# Redesigning a minibinder for a glycine cleavage system repressor

The target is the glycine cleavage system transcriptional repressor from Methylomonas, possibly a single domain of it: MQLAITVLGNKTDGFIAEMLSAISACHCSVLEFRTSNLTEITSAYAVIDGNWNHVAKLEGLLEIMRTRFQVQIIFFRPQESPPVSMPNEGVPYTLETISMEKKDLLFALTSFLLDRGIFIDEINANLHPAMLFDNQIFSSRFTLLVPPDVRILSLREEFMDFCDNLNIDAILEPIKR

The starting design is a three-helix minibinder of 65 residues: SLEEFAEEMFDRYGLKDPEIRESVKSLLEHIYNTIFGSKDSGWSEEQMARFFERIVKVFAEEERR

A model of the two together, with the target as the first chain:
């Protein structure tokens, strides 16, 4: 059986390591795991697989960790459904941007991509405060899956024009591994 | 070097205040370390230099206000 686990809380040391140790100790397998080093926040997402008894034991261990690390933990049991799949034949790309802070930039970027049928796997974005004149620098990184019917040279030209109109610096490159 | 590049841009765009110049160097170093300086970064030196030049130009304009 599968169990999805989401963790959110104040930044704390050692939680991720203990979470992974608990999964192993309960004889569960990790199917997917994501964590990010967000400023002042602990965040993790996992999908694990195990038998009913092992998953129940893991839930119990993680409940104890909730209090000890003062984090929120949400358990979700996926329903049996059609597989959620990435495009099987798409090419993975990285899209990165850097600019002075702009209103709604992530919305504009996602709209550009979705309007062209691009699958967005992951988005990471950060404000980098400047200590001068209230100026802030914004950076983003997207992991994309570009369908085979999308002409990449046309996509790159349209993307560069889009970025020029917004006065942002960007790259769009295939993921090499 | 990043410091030499910054000093050239400061002179080019007329950024004069020593405290502002030092703060901009710190900002450029931070951006280099977090974004451009990654071993696997896809950013070219030209792209990095263009962005850093834009930053210096913005702060030079703000100083003149």
């Amino acid at each position: 059986m599968q169990l999805a686990i989401t963790v959110l809380g104040n930044k704390t040391d050692g939680f991720i390591a203990e979470m992974l140790s608990a999964i192993s100790a309960c004889h569960c397998s990790v199917l997917e795991f994501r964590t990010s080093n967000l400023t002042e926040i602990t965040s993790a997402y996992a999908v694990i697989d195990g038998n009913w008894n092992h998953v129940a034991k893991l839930e119990g261990l993680l409940e104890i960790m909730r209090t000890r690390f003062q984090v929120q933990i949400i358990f979700f049991r996926p329903q049996e459904s059609p597989p959620v799949s990435m495009p099987n034949e798409g090419v993975p790309y990285t899209l990165e941007t850097i600019s002075m802070e702009k209103k709604d930039l992530l919305f504009a970027l996602t709209s550009f991509l979705l309007d062209r049928g691009i699958f967005i796997d992951e988005i990471n974005a950060n404000l980098h405060p400047a200590m001068l004149f209230d100026n802030q620098i914004f950076s983003s990184r997207f992991t994309l899956l570009v369908p085979p019917d999308v002409r990449i040279l046309s996509l790159r030209e349209e993307f560069m024009d889009f970025c020029d109109n917004l006065n942002i610096d960007a790259i769009l490159e295939p993921i090499k591994r | 070097s990043l410091e030499e590049f910054a000093e050239e841009m400061f002179d080019r765009y007329g950024l004069k205040d020593p405290e502002i110049r030092e703060s901009v160097k710190s900002l450029l170093e931070h951006i280099y370390n977090t974004i451009f300086g990654s071993k696997d970064s896809g950013w070219s030196e030209e792209q990095m230099a263009r962005f850093f030049e834009r930053i210096v130009k913005v702060f030079a304009e703000e100083e003149r206000r």

The site on the target includes strand residues Glu96 to Met100 and Asp169 to Ile171, with Asn167 nearby. It also takes in a loop running from Pro129 to Gln136, flanked by strand residues His128, Ile137, Ser139 and Arg141. All residues numbered above 65 belong to the target.

Structures and outcomes alike are computed, not measured: each effect comes from comparing predicted interfaces. Every step alters the current lead, the best design up to that point, and is judged against it.

## Step 1: S23E and F59Y

The binder's Ser23, in helix 2, rests against the target's Leu132, while Phe59, in helix 3, contacts Leu132, Phe133 and Asn135. With both changes the modelled interface improves, and this design becomes the current lead.

Glu23 still meets Leu132, and Tyr59 keeps Leu132 and Phe133. The binder's Phe51 and Val58 also reach Met100. Better nonpolar packing may explain the gain, but neither change can be credited alone.

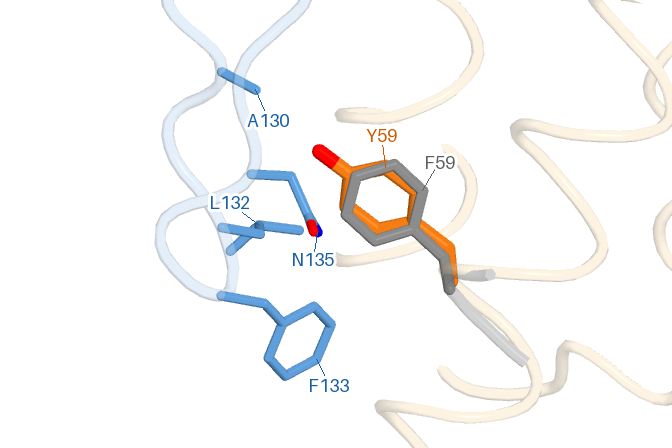
F59Y beside the target's Leu132, Phe133 and Asn135, with the old side chain gray, the new one orange and target residues blue. Throughout, dashed lines are the polar contacts of just the one model drawn; the text goes by what most predictions agree on, which may be fewer bonds.

## Step 2: R50P

In the current lead, Arg50 of helix 3 forms a salt bridge with the target's Asp169. Predicted affinity falls sharply with proline here, so the change is dropped.

Pro50 hardly reaches Asp169, and the binder's His30 and Ile31 lose contact with His128. Proline has no charge and no backbone NH for helical hydrogen bonding, so it probably both removes an attraction and distorts the helix.

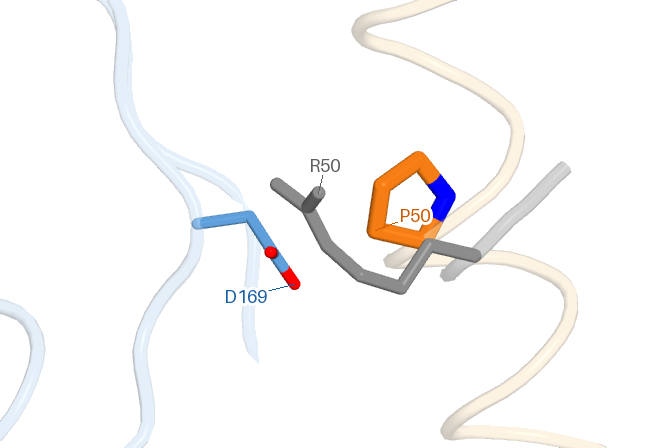
R50P and the target's Asp169.

## Step 3: R54K

The binder's Arg54, one turn further along, also pairs with Asp169. By the model, the lysine version is more likely to bind, and it takes over as the current lead.

Lys54 preserves the salt bridge. Its compact charged tip may fit better than arginine's broad one, though the contacts themselves do not explain the gain.

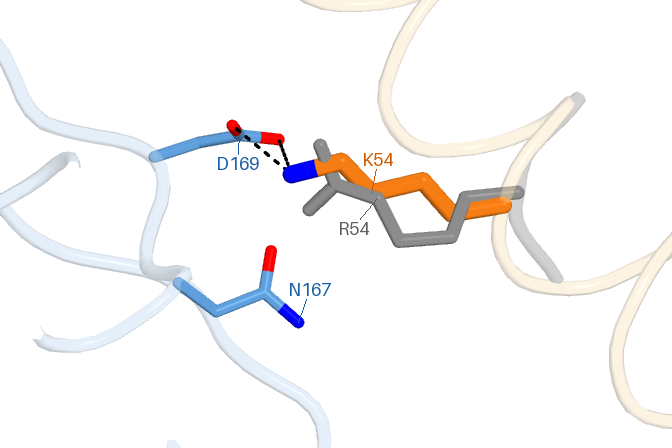
R54K near the target's Asn167 and Asp169.

## Step 4: A6I and S38R

Neither Ala6, in helix 1, nor Ser38, in the loop after helix 2, has a consistent contact with the target. Predicted affinity rises, and both changes are carried forward.

Ile6 stays off the interface. Arg38 makes a salt bridge to the target's Glu96, although it lies near the similarly charged Arg141. Elsewhere, the binder's Ile55 and Tyr59 replace Phe51 against Met100, and Tyr59 hydrogen-bonds to the backbone of Asn135. The gain could come from the charge pair, this repacking or an internal effect of Ile6.

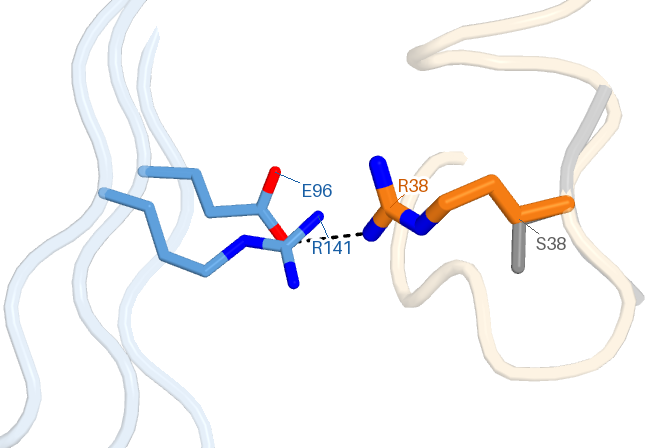
S38R with the target's Glu96 and Arg141.

## Step 5: R65M

Arg65, the binder's last residue, only grazes the target's Asp134. Methionine leaves the modelled interface about as good as before, and the current lead stands.

Met65 finds no lasting partner, while the binder's Glu62 gains a hydrogen bond to the Asp134 backbone. The terminal side chain probably contributes little.

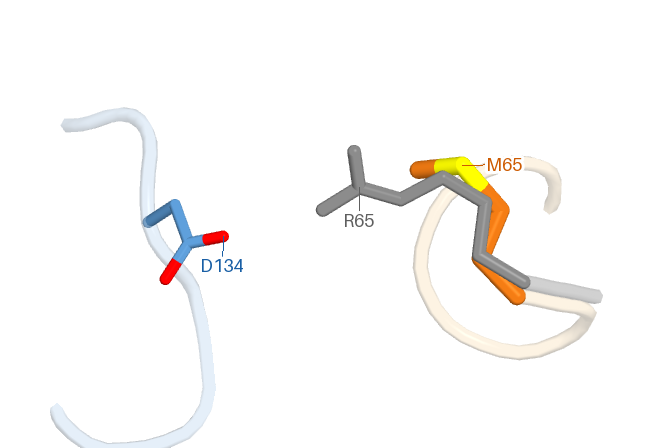
R65M near the target's Asp134.

## Step 6: F51H

The binder's Phe51, in helix 3, lies against the target's Ile98, Ser99 and Ile137. The modelled interface deteriorates badly with histidine, which is not kept.

His51 retains Ile98 and Ser99 and adds a hydrogen bond to Asp169, but loses Ile137. A likely cost is holding a bulky polar ring against a largely nonpolar patch, where it gives up contact with water for too little in return.

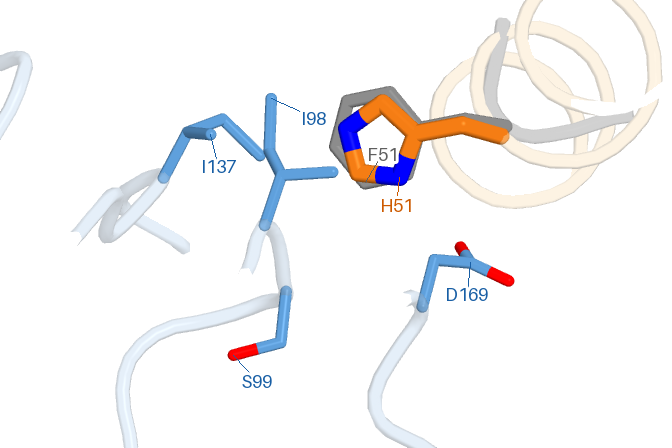
F51H among the target's Ile98, Ser99, Ile137 and Asp169.

## Step 7: R38H and R65Q

The binder's Arg38 pairs with Glu96 close to Arg141, and Arg65 brushes Asp134. Replacing both makes no appreciable difference to predicted affinity, so the arginines stay.

Neither His38 nor Gln65 holds a steady contact with the target. The Glu96 salt bridge therefore looks dispensable, perhaps because repulsion from Arg141 offsets some of its value.

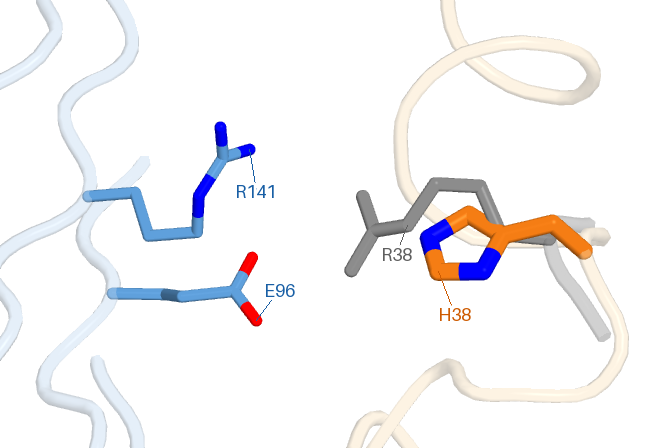
R38H beside the target's Glu96 and Arg141.

## Step 8: W43H and Y59D

Trp43, in the binder's loop before helix 3, spans the target's Glu96 to Ile98 and Asp169 to Ile171, and hydrogen-bonds to Glu96. Tyr59 contacts Met100, Phe133 and the Asn135 backbone. The model rates this variant far less likely to bind, and it is discarded.

It cannot be placed reliably on the target, so its contacts are unknown. Histidine covers less surface than tryptophan, and aspartate brings charge to a nonpolar patch. Either or both could be responsible.

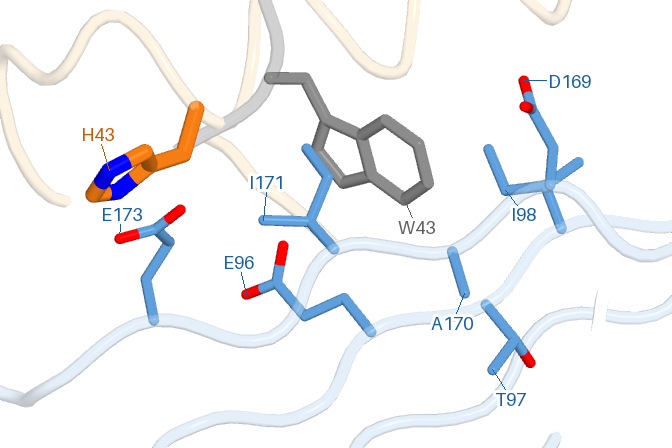
W43H with the target's Glu96 to Ile98 and Asp169 to Ile171.

## Step 9: I20L

The binder's Ile20, early in helix 2, touches Leu132 and Phe133 in the target's loop. Predicted affinity holds level with leucine, and the current lead is unchanged.

Leu20 meets the same residues. This spot seems to accept either branching pattern in a nonpolar side chain of this size.

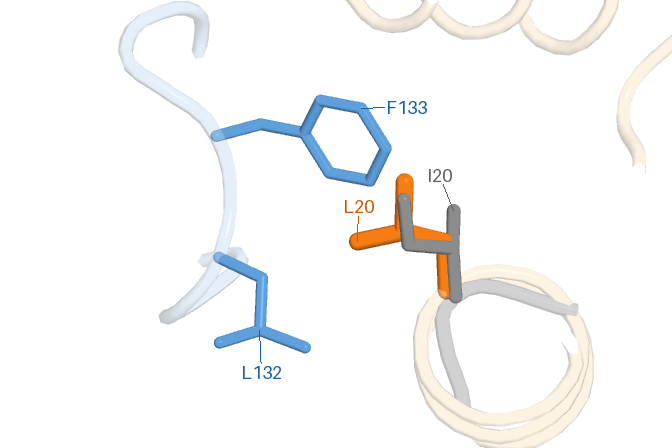
I20L against the target's Leu132 and Phe133.

## Step 10: L27M and W43N

Leu27, in the binder's helix 2, contacts the target's Ile137, while Trp43 covers the strands around Ile98 and Ile171. The modelled interface deteriorates severely, and neither change is adopted.

No dependable binding position emerges. Methionine is a fairly conservative replacement, whereas small, polar asparagine cannot reproduce tryptophan's broad face. Together with step 8, this points to Trp43, although neither step changes it alone.

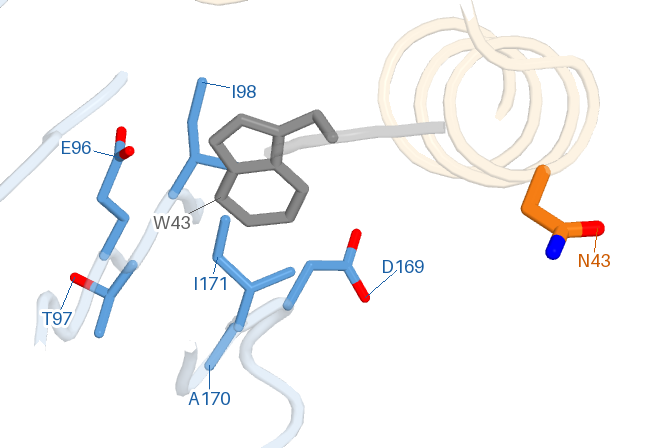
W43N, overlaid on the earlier design's pose, with the target's Glu96 to Ile98 and Asp169 to Ile171.

## Step 11: L27V and I55A

The binder's Leu27 touches Ile137, and Ile55, in helix 3, touches both Ile137 and Met100. With both shortened, the design is about as likely to bind, by the model, and the current lead remains.

Val27 contacts Ala130 instead, and Ala55 only skims Met100 and Ile137. The binder's Val58 now meets Met100 and Asn135, and Tyr59 leans on Asn135, so neighbours may be making up for the lost bulk.

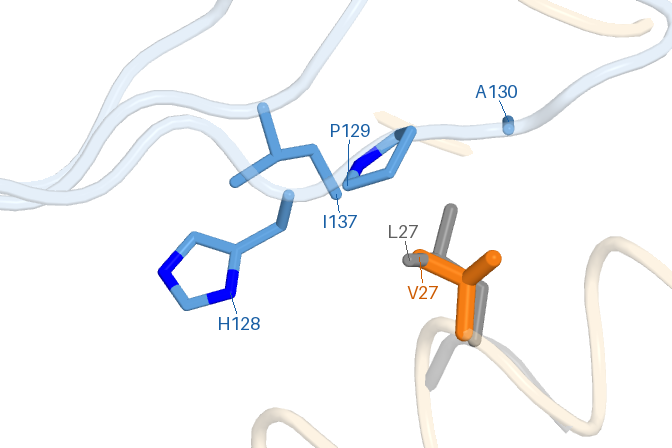
L27V near the target's His128, Pro129, Ala130 and Ile137.

## Step 12: F51S

This change returns to the binder's Phe51, which contacts Ile98, Ser99 and Ile137. Predicted affinity is essentially unchanged, and serine is not carried forward.

Ser51 gives up that packing and hydrogen-bonds to Asp169. The binder's Ile31 gains contact with Ile98, and Lys54 bonds to Asn167. Histidine also bonded to Asp169 yet fared much worse, so neither that bond nor polarity alone explains the difference. Serine may be small enough to let neighbours repack without burying a polar ring.

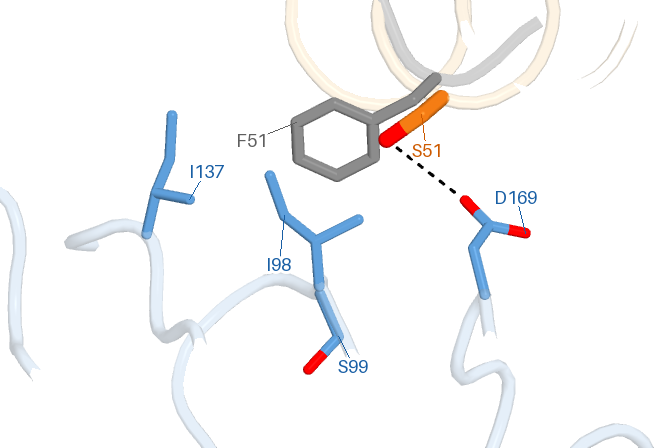
F51S with the target's Ile98, Ser99, Ile137 and Asp169.

## Step 13: E19L

Glu19, in the binder's helix 2, makes only glancing contact with the target's Leu132. The modelled interface neither improves nor deteriorates noticeably, so Glu19 stays.

Leu19 is just as marginal, though small contact shifts occur elsewhere. A nonpolar side chain presumably offers little when it is too distant to pack.

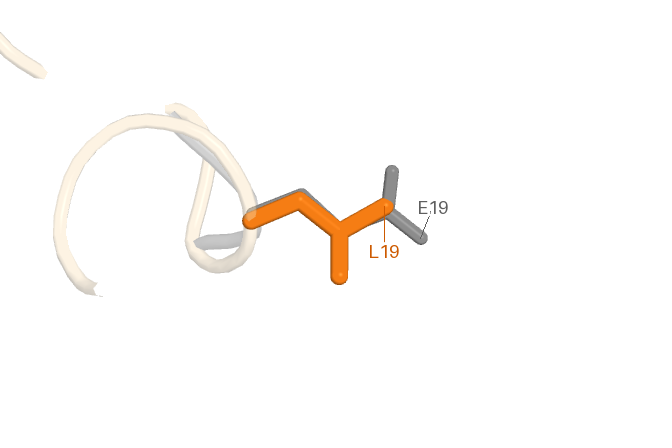
E19L, with no target residue close enough to be drawn.

## Step 14: L27R and F51L

The binder's Leu27 and Phe51 both contact Ile137, and Phe51 also reaches Ile98 and Ser99. Predicted affinity falls steeply, and the pair is set aside.

The model finds no convincing placement for this variant. Since position 51 tolerated serine, the charge of Arg27 beside nonpolar Ile137 is a plausible cause. However, position 51 also responded badly to histidine, so Leu51 cannot be cleared.

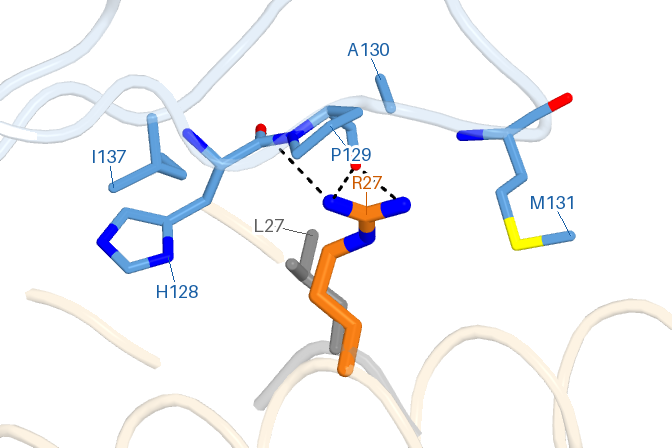
L27R near the target's His128 to Met131 and Ile137.

## Step 15: I31Q and K54L

Ile31, in the binder's helix 2, sits against the target's His128 and Ile137, and Lys54 pairs with Asp169. The resulting design is much less likely to bind, by the model, and goes no further.

Its position on the target is uncertain. Glutamine makes a nonpolar contact polar, and leucine cannot form the salt bridge. Both are plausible losses, and this step cannot separate them.

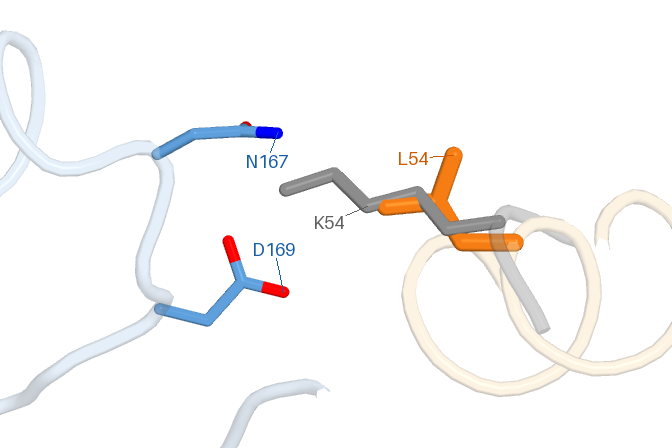
K54L, overlaid on the earlier design's pose, with the target's Asn167 and Asp169.

## Step 16: L27Y and R38Y

The binder's Leu27 contacts Ile137, while Arg38 bridges to Glu96 near Arg141. Tyrosine at both positions leaves predicted affinity roughly where it was, and the current lead is retained.

Tyr27 lies along His128, Pro129, Ala130 and Ile137, hydrogen-bonding to the backbones of His128 and Ile137. Tyr38 scarcely reaches Glu96. Gains and losses might cancel, but step 7 suggests the salt bridge is worth little, so the added contacts may simply bring no net benefit.

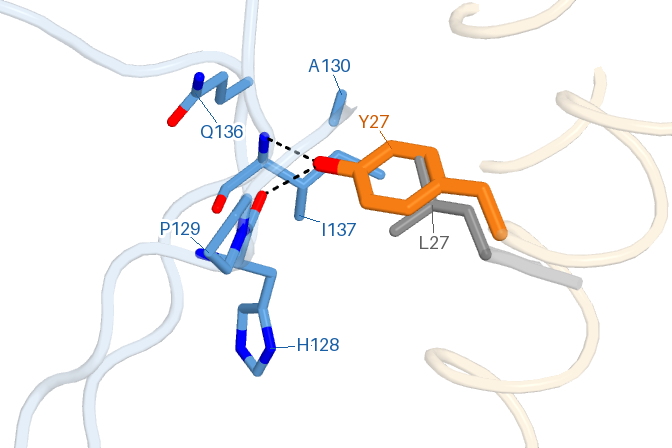
L27Y beside the target's His128, Pro129, Ala130, Gln136 and Ile137.

## Step 17: I31A

Here the binder's Ile31, which contacts His128 and Ile137, is changed on its own. The modelled interface deteriorates markedly, so isoleucine is kept.

Ala31 has no steady contact with the target. The binder's His30 picks up His128 and Ile35 picks up Ile98, evidently without compensating. Isoleucine probably fills a space that a methyl group leaves empty, which would also fit the loss in step 15.

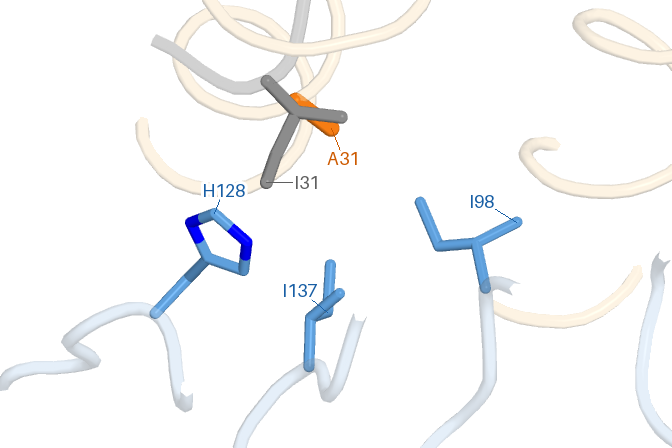
I31A with the target's Ile98, His128 and Ile137.

## Step 18: E63D

Glu63, at the end of the binder's helix 3, is barely within reach of the target's Phe133. By the model, aspartate makes binding about equally likely, and it is not adopted.

Asp63 keeps the same charge and the same faint contact, so side-chain length seems unimportant at this edge.

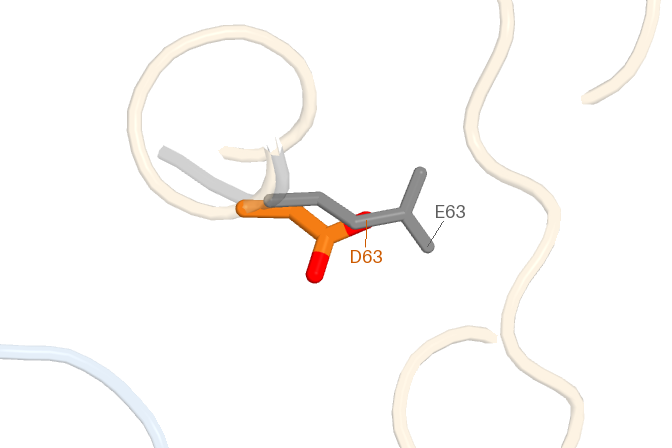
E63D, for which no target residue is near enough to be shown.

## What this target wants from a binder

The best design is the one reached in step 4, carrying A6I, S23E, S38R, R54K and F59Y. Its interface is confidently predicted, and the model rates it far more likely to bind than the starting design.

Its sequence is: SLEEFIEEMFDRYGLKDPEIREEVKSLLEHIYNTIFGRKDSGWSEEQMARFFEKIVKVYAEEERR

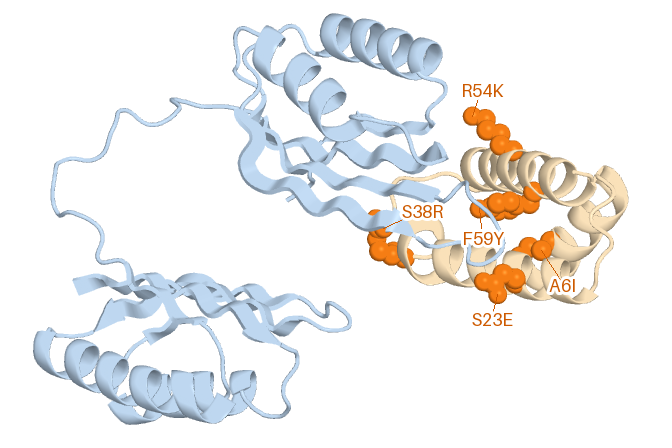
The whole final complex, with the target pale blue, the binder pale orange and side chains that differ from the start as orange spheres.

The predictions favor a nonpolar centre with positive charge beside the target's Asp169. Binder position 31 needs a substantial nonpolar side chain, such as isoleucine, against His128 and Ile137. Tryptophan at 43 appears to anchor the strands around Ile98 and Ile171, though it was only replaced alongside other changes. At 54, lysine is favored over arginine for pairing with Asp169.

Along the target's loop, the model accepts isoleucine or leucine at binder position 20 and favors Glu23 and Tyr59 as a pair, with the tyrosine covering Met100 and Phe133. Position 27 tolerates valine or tyrosine in the combinations tried, and 51 accepts phenylalanine or serine. Positions 19, 38, 63 and 65 seem permissive.

The predictions argue against proline at 50, histidine at 51 and alanine at 31. With less certainty, because they come from paired changes, they also disfavor smaller polar residues at 43, arginine at 27, aspartate at 59 and removing the charge at 54.